Q: The target is a PIN domain-containing protein from the Parcubacteria group, possibly one domain of a longer chain. Its sequence is: MRALVDADFLVALAKEDDSNHQKALVKVAELKDATIFITPFTVSEAVTVLSYKVSQNAARALLTSLRQKNFIELPMDKATIEQADKIFLTRKERGVSWIDRFNAALVKSYRLDCILSFDKFYKKVGIPDLF
The binder is a nanobody, numbered straight along its chain rather than by an antibody scheme. Its starting sequence is: QVQLQESGGGLVQAGGSLRLSCAASGSSGRILSTDWDRQAPGKQRELVATILNNGFTYYADSVKGRFTISRDNAKNTVYLQMNSLKPEDTAVYYCNALVKLRSGNLDRYWGQGTQVTVSS

Predicted starting complex, target first:
């Protein structure tokens, strides 16, 4: 199984009072043999959120852990960024997430099996989130 | 458009080896990743191996440790070295690539497939 990890999943793992903390722990145990893909955008978002919501120490610990894991980092590719830009620029409603479009484009283009995320958007666009 | 041509398939005894080649040709477009898929009779097509343009590789669990994907940029060719072949590796093997087109869109291109048959 090949899964892309989203920042909200990483935050849920690292923040003990996150409403999804237990779901994230269970999912990690179920996916111990999965190949996990990550992007630099996801790393930066997750550590920034932890710095704001928990502590700088928690954010530093997460960053160190992510740099030591055997995650497969997807290359930052201008084509995928441009694809996310195109989708984002066609939307006029408030609250559109650029990073959701970027992650969805990666899952589809690289033929990943699922995303580790709690965002309902991914099911709506046909990407399994395994929850 | 990018065109992909597989070669190197054939009949081999169990325990043997084959090397598949995927030669890319045609104008335009940057290949972002190249995959090998396989389809056995009566089964769904499955991903076997991936090589990303940054050199990272992925293997399905069923072939990990036995198959190796590699790229020769000078020849514009991706290889799949298949060692310790088993009868269950019998399938049509498809090369396919994720390509950025001149339009800026991404699309996936497929070869015609090459038959691999492993006899017991």
């Amino acid at each position: 199984m090949r899964a892309l990890v989203d920042a909200d999943f990483l935050v849920a793992l690292a923040k003990e009072d996150d409403s999804n903390h237990q779901k994230a722990l269970v999912k990690v145990a179920e996916l111990k043999d999965a190949t996990i893909f990550i992007t630099p955008f996801t790393v930066s978002e997750a550590v920034t959120v932890l710095s704001y919501k928990v502590s700088q120490n928690a954010a530093r610990a997460l960053l160190t852990s992510l740099r030591q894991k055997n995650f497969i980092e997807l290359p930052m590719d201008k084509a995928t960024i441009e694809q996310a830009d195109k989708i984002f620029l066609t939307r006029k409603e408030r609250g559109v997430s650029w990073i959701d479009r970027f992650n969805a484009a990666l899952v589809k283009s690289y033929r990943l099996d699922c995303i580790l995320s709690f965002d309902k958007f991914y099911k709506k666009v046909g990407i399994p989130d395994l929850f | 458009q990018v065109q992909l041509q597989e070669s190197g398939g054939g009949l081999v005894q169990a325990g043997g080896s084959l090397r598949l080649s995927c030669a890319a040709s045609g104008s335009s477009g940057r290949i972002l990743s190249t995959d090998w898929d396989r389809q056995a009779p009566g089964k769904q097509r499955e991903l076997v191996a991936t090589i990303l343009n940054n050199g990272f590789t992925y293997y399905a669990d069923s072939v990990k440790g036995r198959f190796t994907i590699s790229r020769d940029n000078a020849k514009n060719t991706v290889y799949l070295q298949m060692n310790s072949l088993k009868p269950e590796d019998t399938a049509v093997y498809y090369c396919n690539a994720l390509v950025k087109l001149r339009s800026g869109n991404l699309d996936r291109y497929w070869g015609q497939g090459t038959q691999v048959t492993v006899s017991s």
Where on the target does it sit?

A: It sits on a mixed surface. Strand residues Arg2, Thr35 and Phe37 lie near a loop running from Phe71 to Asp77. Beside them are helix residues including Ala79, Gln83 and Tyr110, then Arg111. In the starting model, the binder's CDR2 covers the strands and loop, while CDR3 lies along the helices. Binder Asp35 and Asp37 form salt bridges with target Arg111, and binder Arg30 forms one with target Asp77. All of this is computed, not measured: a structure prediction model supplies the poses, and its rating of each interface decides what counts as better.

Q: Trial 1 changes asparagine 53 to serine, in CDR2. Is this substitution likely to make the binder stickier toward the target?

A: Yes, much stickier, by prediction, so serine 53 is carried forward. Asn53 only grazes target Pro75 and Asp77, and Ser53 only grazes Pro75. The visible gains are next door: binder Leu52 now rests against Leu74 and Pro75, and binder Phe56 meets Glu73. Perhaps the smaller side chain lets its neighbors settle closer.

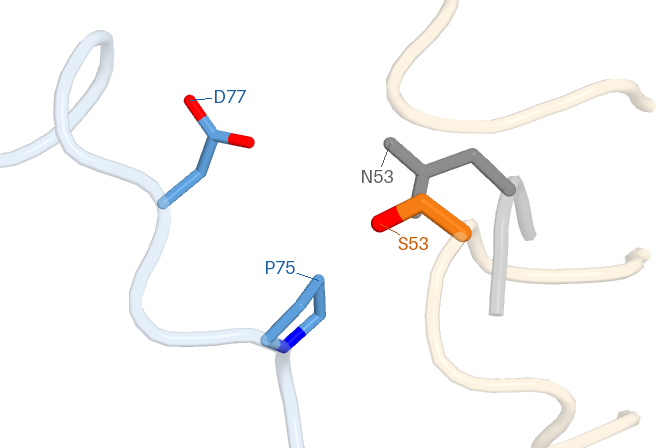
Binder asparagine 53 (gray) changed to serine (orange), near target Pro75 and Asp77 (blue). These views use one predicted model apiece and draw its polar contacts as dashes; the text goes by what most predictions agree on, which may be fewer bonds.

Q: Trial 2 combines asparagine 54 to glutamine in CDR2 with leucine 98 to isoleucine and arginine 108 to tyrosine in CDR3. Is binding lost?

A: Yes, predicted binding declines sharply, and the current lead stays. In the lead, Asn54 hydrogen-bonds to the backbone of target Glu73, Leu98 lies against Ser109 and Tyr110, and Arg108 hydrogen-bonds to the backbone of Ser109 despite sitting near the like-charged Arg111. The variant has no reliable pose, so its new contacts can't be read, and the blame can't be divided among the three substitutions.

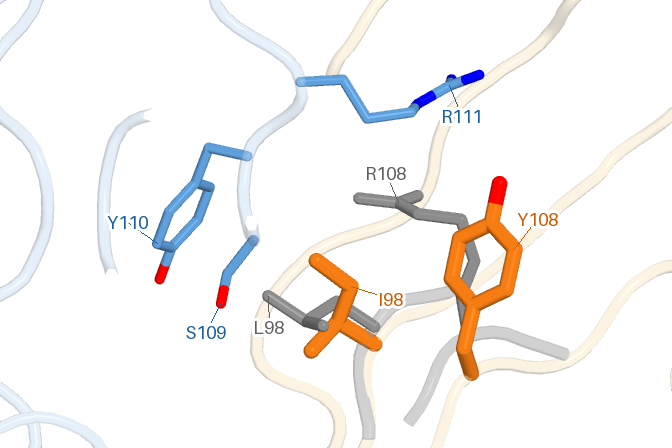
Binder arginine 108 to tyrosine and leucine 98 to isoleucine, with the variant laid onto the earlier design's pose, near target Ser109, Tyr110 and Arg111.

Q: Trial 3 changes leucine 106 to serine, in CDR3. What is the net effect on binding?

A: A net loss in predicted binding, so leucine 106 stays. Leu106 lies against target Gln83, whereas Ser106 hydrogen-bonds to Asp77 instead. Binder Phe56 gains Thr35 and Phe37 but gives up Glu73, and Arg30 loses its salt bridge with Asp77. A likely reason is that one small polar contact doesn't repay the lost leucine surface.

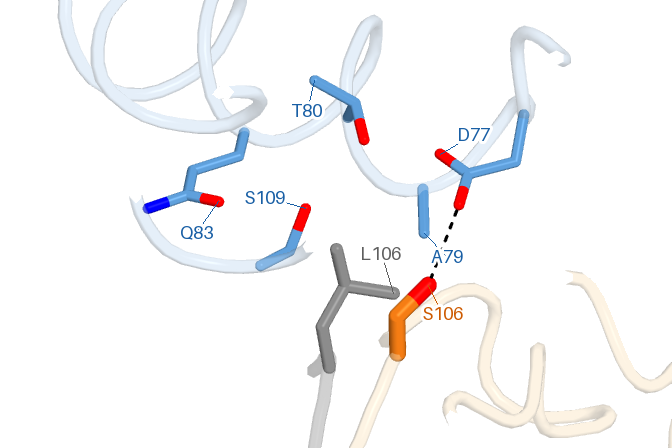
Binder leucine 106 to serine, near target Asp77, Ala79, Thr80, Gln83 and Ser109.

Q: Trial 4 changes leucine 52 to methionine, in CDR2. Would you expect it to loosen the binder's hold?

A: Yes, it is predicted to loosen, and leucine 52 is kept. Leu52 touches target Leu74, Pro75 and Tyr110. Met52 keeps Leu74 and Tyr110 and reaches Phe37, but leaves Pro75, and binder Asn54 leaves Pro75 too. Both side chains are greasy, so the inference is that shape matters here: the longer, more flexible methionine seems to fit less well.

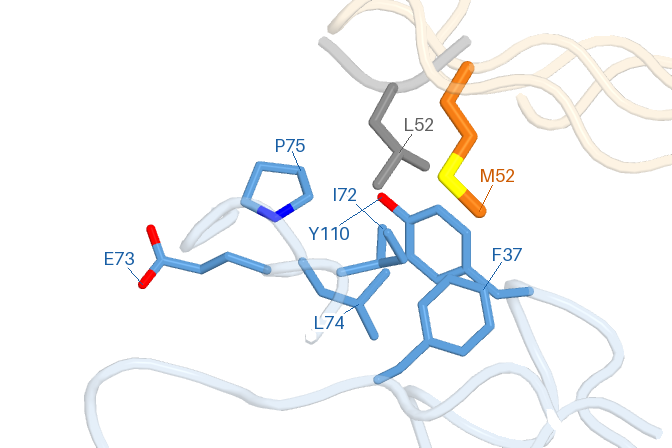
Binder leucine 52 to methionine, near target Phe37, Ile72, Glu73, Leu74, Pro75 and Tyr110.

Q: Trial 5 combines leucine 32 to glutamate in CDR1, serine 53 to valine in CDR2 and lysine 100 to histidine in CDR3. Does that tighten or loosen the grip?

A: It loosens it, by prediction, and the current lead is unchanged. Glu32 puts a negative charge near target Asp77, where Leu32 had made a neutral contact. Val53 touches Pro75 more fully than Ser53. His100 keeps Ala79 and hydrogen-bonds to Thr80, but gives up lysine's salt bridge with Glu82. Repulsion between Glu32 and Asp77 is a plausible cost, though the trial can't separate the three changes.

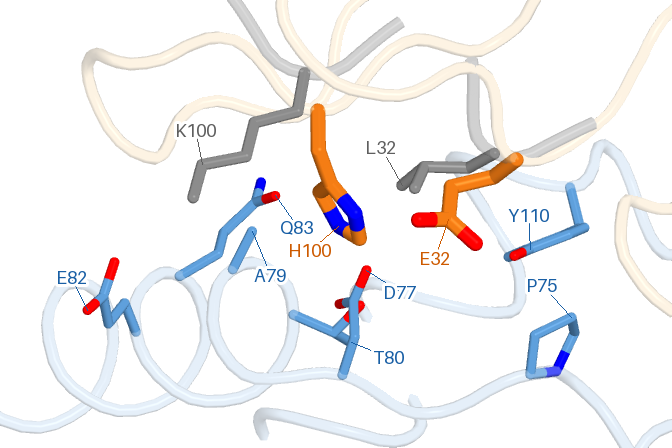
Binder lysine 100 to histidine and leucine 32 to glutamate, near target Pro75, Asp77, Ala79, Thr80, Glu82, Gln83 and Tyr110.

Q: Trial 6 changes lysine 100 to glutamine. Is the binder likely to become stickier?

A: Yes, stickier, by prediction, and glutamine 100 joins serine 53 in the lead. Lys100 rests on target Ala79 and forms a salt bridge with Glu82. Gln100 stays on Ala79 and replaces the salt bridge with a hydrogen bond to Glu82. Binder Arg30 also loses its salt bridge with Asp77. These contacts don't explain a gain; they suggest only that a full positive charge isn't needed at position 100.

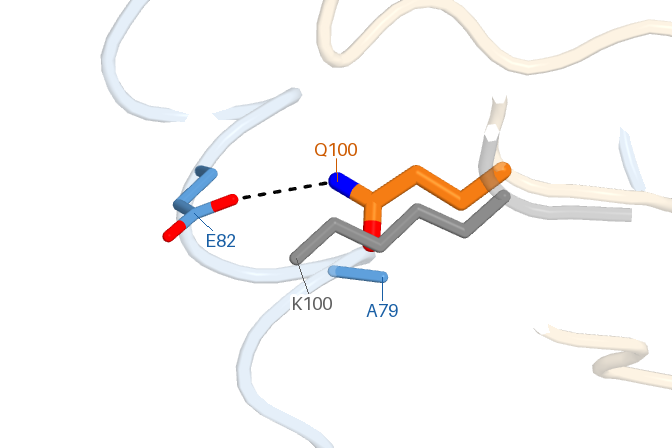
Binder lysine 100 to glutamine, near target Ala79 and Glu82.

Q: Trial 7 changes tyrosine 58 to threonine, at the end of CDR2. Is binding lost?

A: No, it's preserved, by prediction, but with no gain the lead keeps tyrosine 58. Tyr58 touches target Arg2, Thr35, Phe37 and Ile72. Thr58 gives up only Arg2. The aromatic ring's extra reach therefore seems to add little.

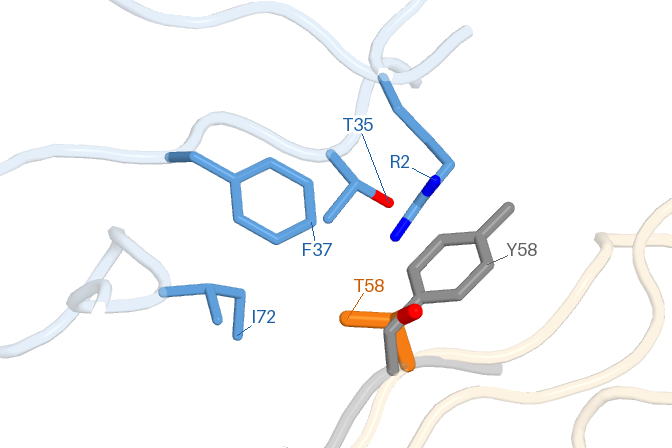
Binder tyrosine 58 to threonine, near target Arg2, Thr35, Phe37 and Ile72.

Q: Trial 8 brings back tyrosine 58 to threonine and adds phenylalanine 56 to methionine, also in CDR2, and leucine 106 to glycine in CDR3. What is the net effect?

A: A net gain in predicted binding, and all three substitutions enter the lead. Met56 keeps Phe56's contacts with target Ile72 and Glu73, and Thr58 again gives up only Arg2. Gly106 loses leucine's contact with Gln83, but its backbone hydrogen-bonds to Ser109. The binder also shifts: Arg30 regains its salt bridge with Asp77, Gln100 moves from Ala79 and Glu82 to Gln83, and binder Leu101 reaches target Leu106. Threonine 58 alone was neutral, so the gain probably needs methionine 56, glycine 106 or the combination; which one is unresolved.

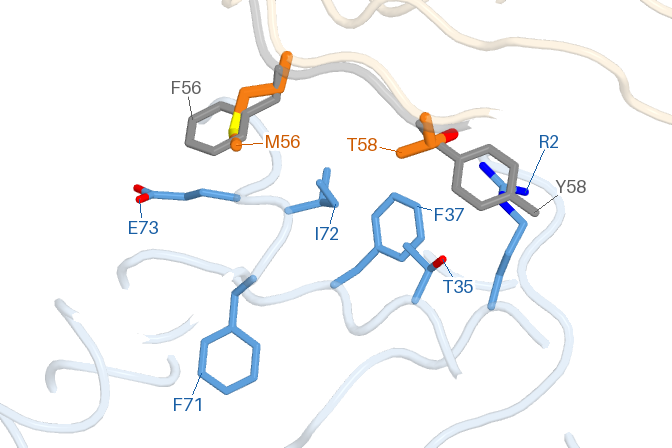
Binder tyrosine 58 to threonine and phenylalanine 56 to methionine, near target Arg2, Thr35, Phe37, Phe71, Ile72 and Glu73.

Q: Trial 9 changes asparagine 54 to phenylalanine. Would you expect that to loosen the hold?

A: Yes, it loosens greatly, by prediction, so asparagine 54 stays. Phe54 still meets target Pro75 and adds Ile72, but it can't make asparagine's side-chain hydrogen bond to the backbone of Glu73. The pose shifts as well, costing Ser33's contact with Tyr110 and Leu52's with Leu74. Losing that polar contact to a bulky ring is the likely problem.

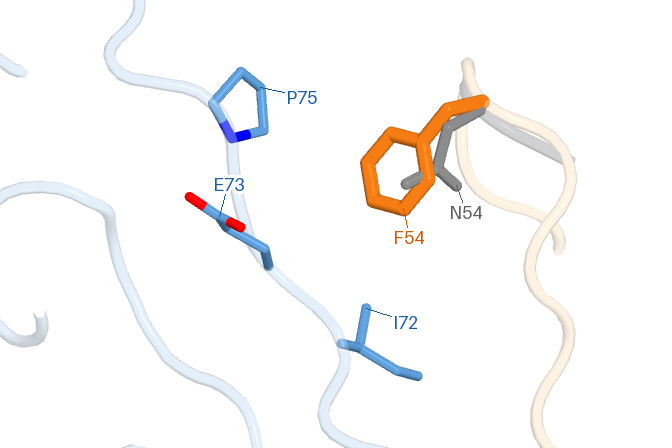
Binder asparagine 54 to phenylalanine, with the old binder laid onto the new pose, near target Ile72, Glu73 and Pro75.

Q: Trial 10 changes serine 33 to alanine, in CDR1. Does the grip tighten or loosen?

A: Neither, by prediction, and the lead keeps serine 33. Both side chains rest against target Tyr110, so the serine hydroxyl appears dispensable.

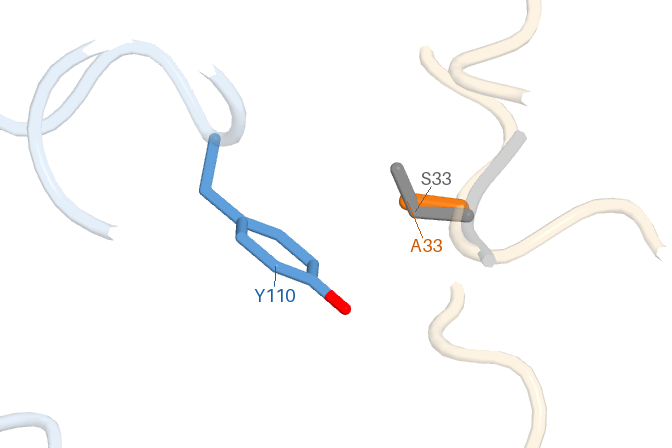
Binder serine 33 to alanine, near target Tyr110.

Q: Trial 11 changes leucine 101 to histidine, in CDR3. Is the binder likely to be stickier?

A: No, far less sticky, by prediction, and leucine 101 stays. Its side chain lies among target Phe102, Leu106 and Tyr110, while its backbone hydrogen-bonds to Gln83. His101 holds no lasting contact with the target. A more polar ring probably suits this greasy patch poorly.

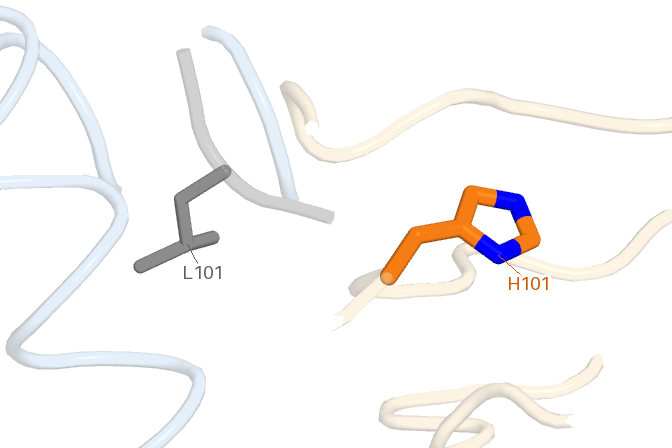
Binder leucine 101 to histidine, with the old binder laid onto the new pose; no target residue is close enough to be drawn.

Q: Trial 12 changes threonine 50 to aspartate, in CDR2. Is binding lost?

A: Yes, predicted binding falls heavily, and threonine 50 stays. Thr50 only brushes target Arg2, and the variant has no trustworthy pose. An acid near an arginine might look promising, so the known contacts don't explain the loss.

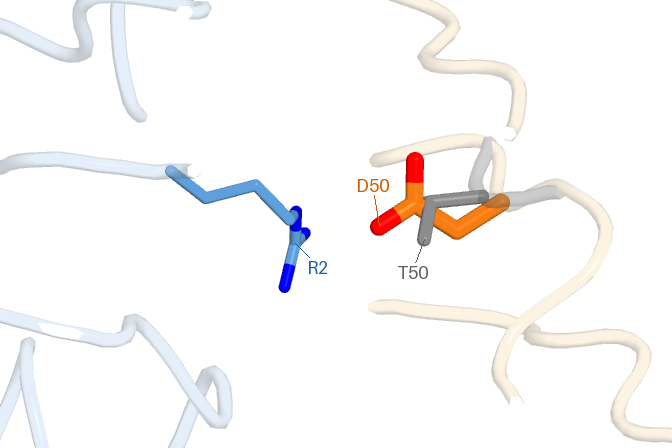
Binder threonine 50 to aspartate, with the variant laid onto the earlier design's pose, near target Arg2.

Q: Trial 13 changes arginine 30 to lysine, in CDR1. What is the net effect?

A: No net effect is predicted, and the lead keeps arginine 30. Arg30 has a salt bridge with target Asp77, a hydrogen bond to Thr80 and contact with Ala79. Lys30 retains only its contact and salt bridge with Asp77, so the other interactions seem to contribute little.

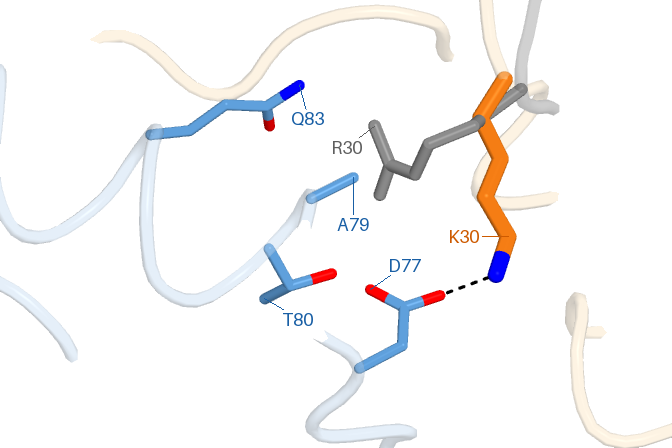
Binder arginine 30 to lysine, near target Asp77, Ala79, Thr80 and Gln83.

Q: Trial 14 changes arginine 30 to threonine instead. Does this loosen the hold?

A: No, the hold is unchanged, by prediction, and arginine 30 still stays. Thr30 merely brushes target Asp77 and has no salt bridge. Together with the lysine result, this suggests that the charge pairing here is optional.

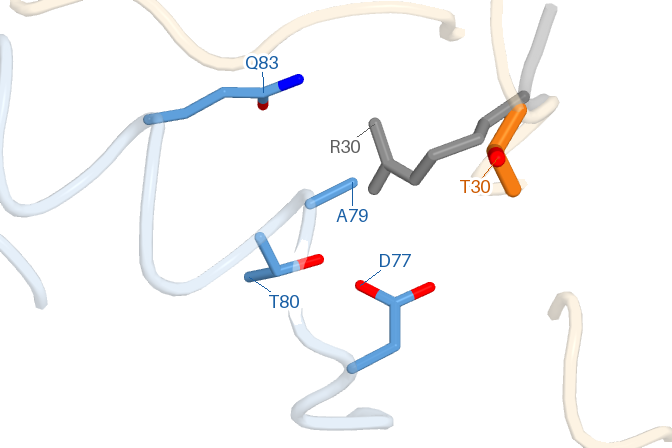
Binder arginine 30 to threonine, near target Asp77, Ala79, Thr80 and Gln83.

Q: Trial 15 combines asparagine 96 to tyrosine, arginine 102 to tyrosine and serine 103 to tryptophan, all in CDR3. Does the grip tighten or loosen?

A: It loosens badly, by prediction, and the lead stands. Asn96 hydrogen-bonds to target Arg111; Tyr96 instead touches Arg111 and hydrogen-bonds to the backbone of Tyr110. Arg102 and Ser103 graze the helices, but their replacements hold no lasting contact. The binder adopts a different pose, perhaps because so much aromatic bulk doesn't fit, but no single substitution can be blamed.

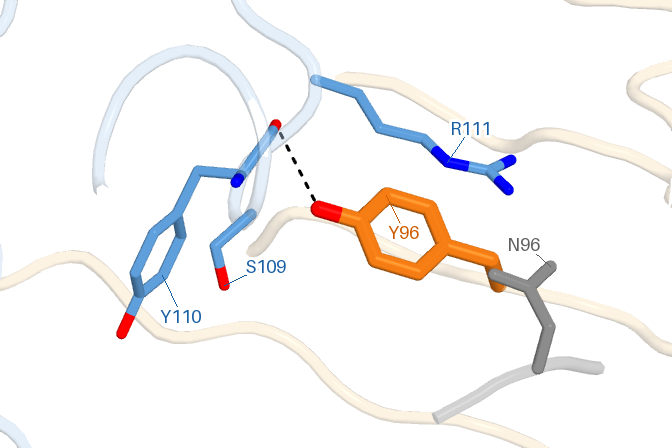
Binder asparagine 96 to tyrosine, near target Ser109, Tyr110 and Arg111.

Q: Which design is best overall?

A: The lead from trial 8. It carries serine 53, methionine 56, threonine 58, glutamine 100 and glycine 106, and is predicted to bind far better than the start. Its sequence is: QVQLQESGGGLVQAGGSLRLSCAASGSSGRILSTDWDRQAPGKQRELVATILSNGMTTYADSVKGRFTISRDNAKNTVYLQMNSLKPEDTAVYYCNALVQLRSGNGDRYWGQGTQVTVSS

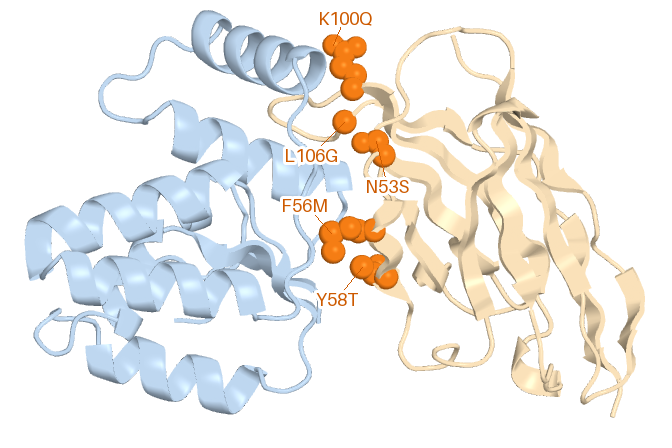
The whole final complex, with the target in pale blue, the binder in pale orange and the side chains that differ from the start as orange spheres.

Q: So what does this target want from a binder?

A: The predictions favor a greasy leucine at 101 against Phe102, Leu106 and Tyr110, and leucine rather than methionine at 52, beside Leu74 and Pro75. They favor asparagine at 54, where a side-chain hydrogen bond meets the Glu73 backbone; phenylalanine fails there, and glutamine was tested only in a losing combination. Serine beats asparagine at 53, and glutamine beats lysine at 100. Threonine 50 is best not exchanged for aspartate.

Positions 30 and 33 are tolerant, and 58 accepts tyrosine or threonine. At 106, serine is worse than leucine in an earlier lead, while glycine appears only in a winning combination, so its own value, like that of methionine 56, remains open. Asp35 and Asp37 pair sensibly with Arg111 but are never tested. The predictions also advise against glutamate 32 near Asp77 and added aromatic bulk at 96, 102 and 103, though both warnings come from combined substitutions.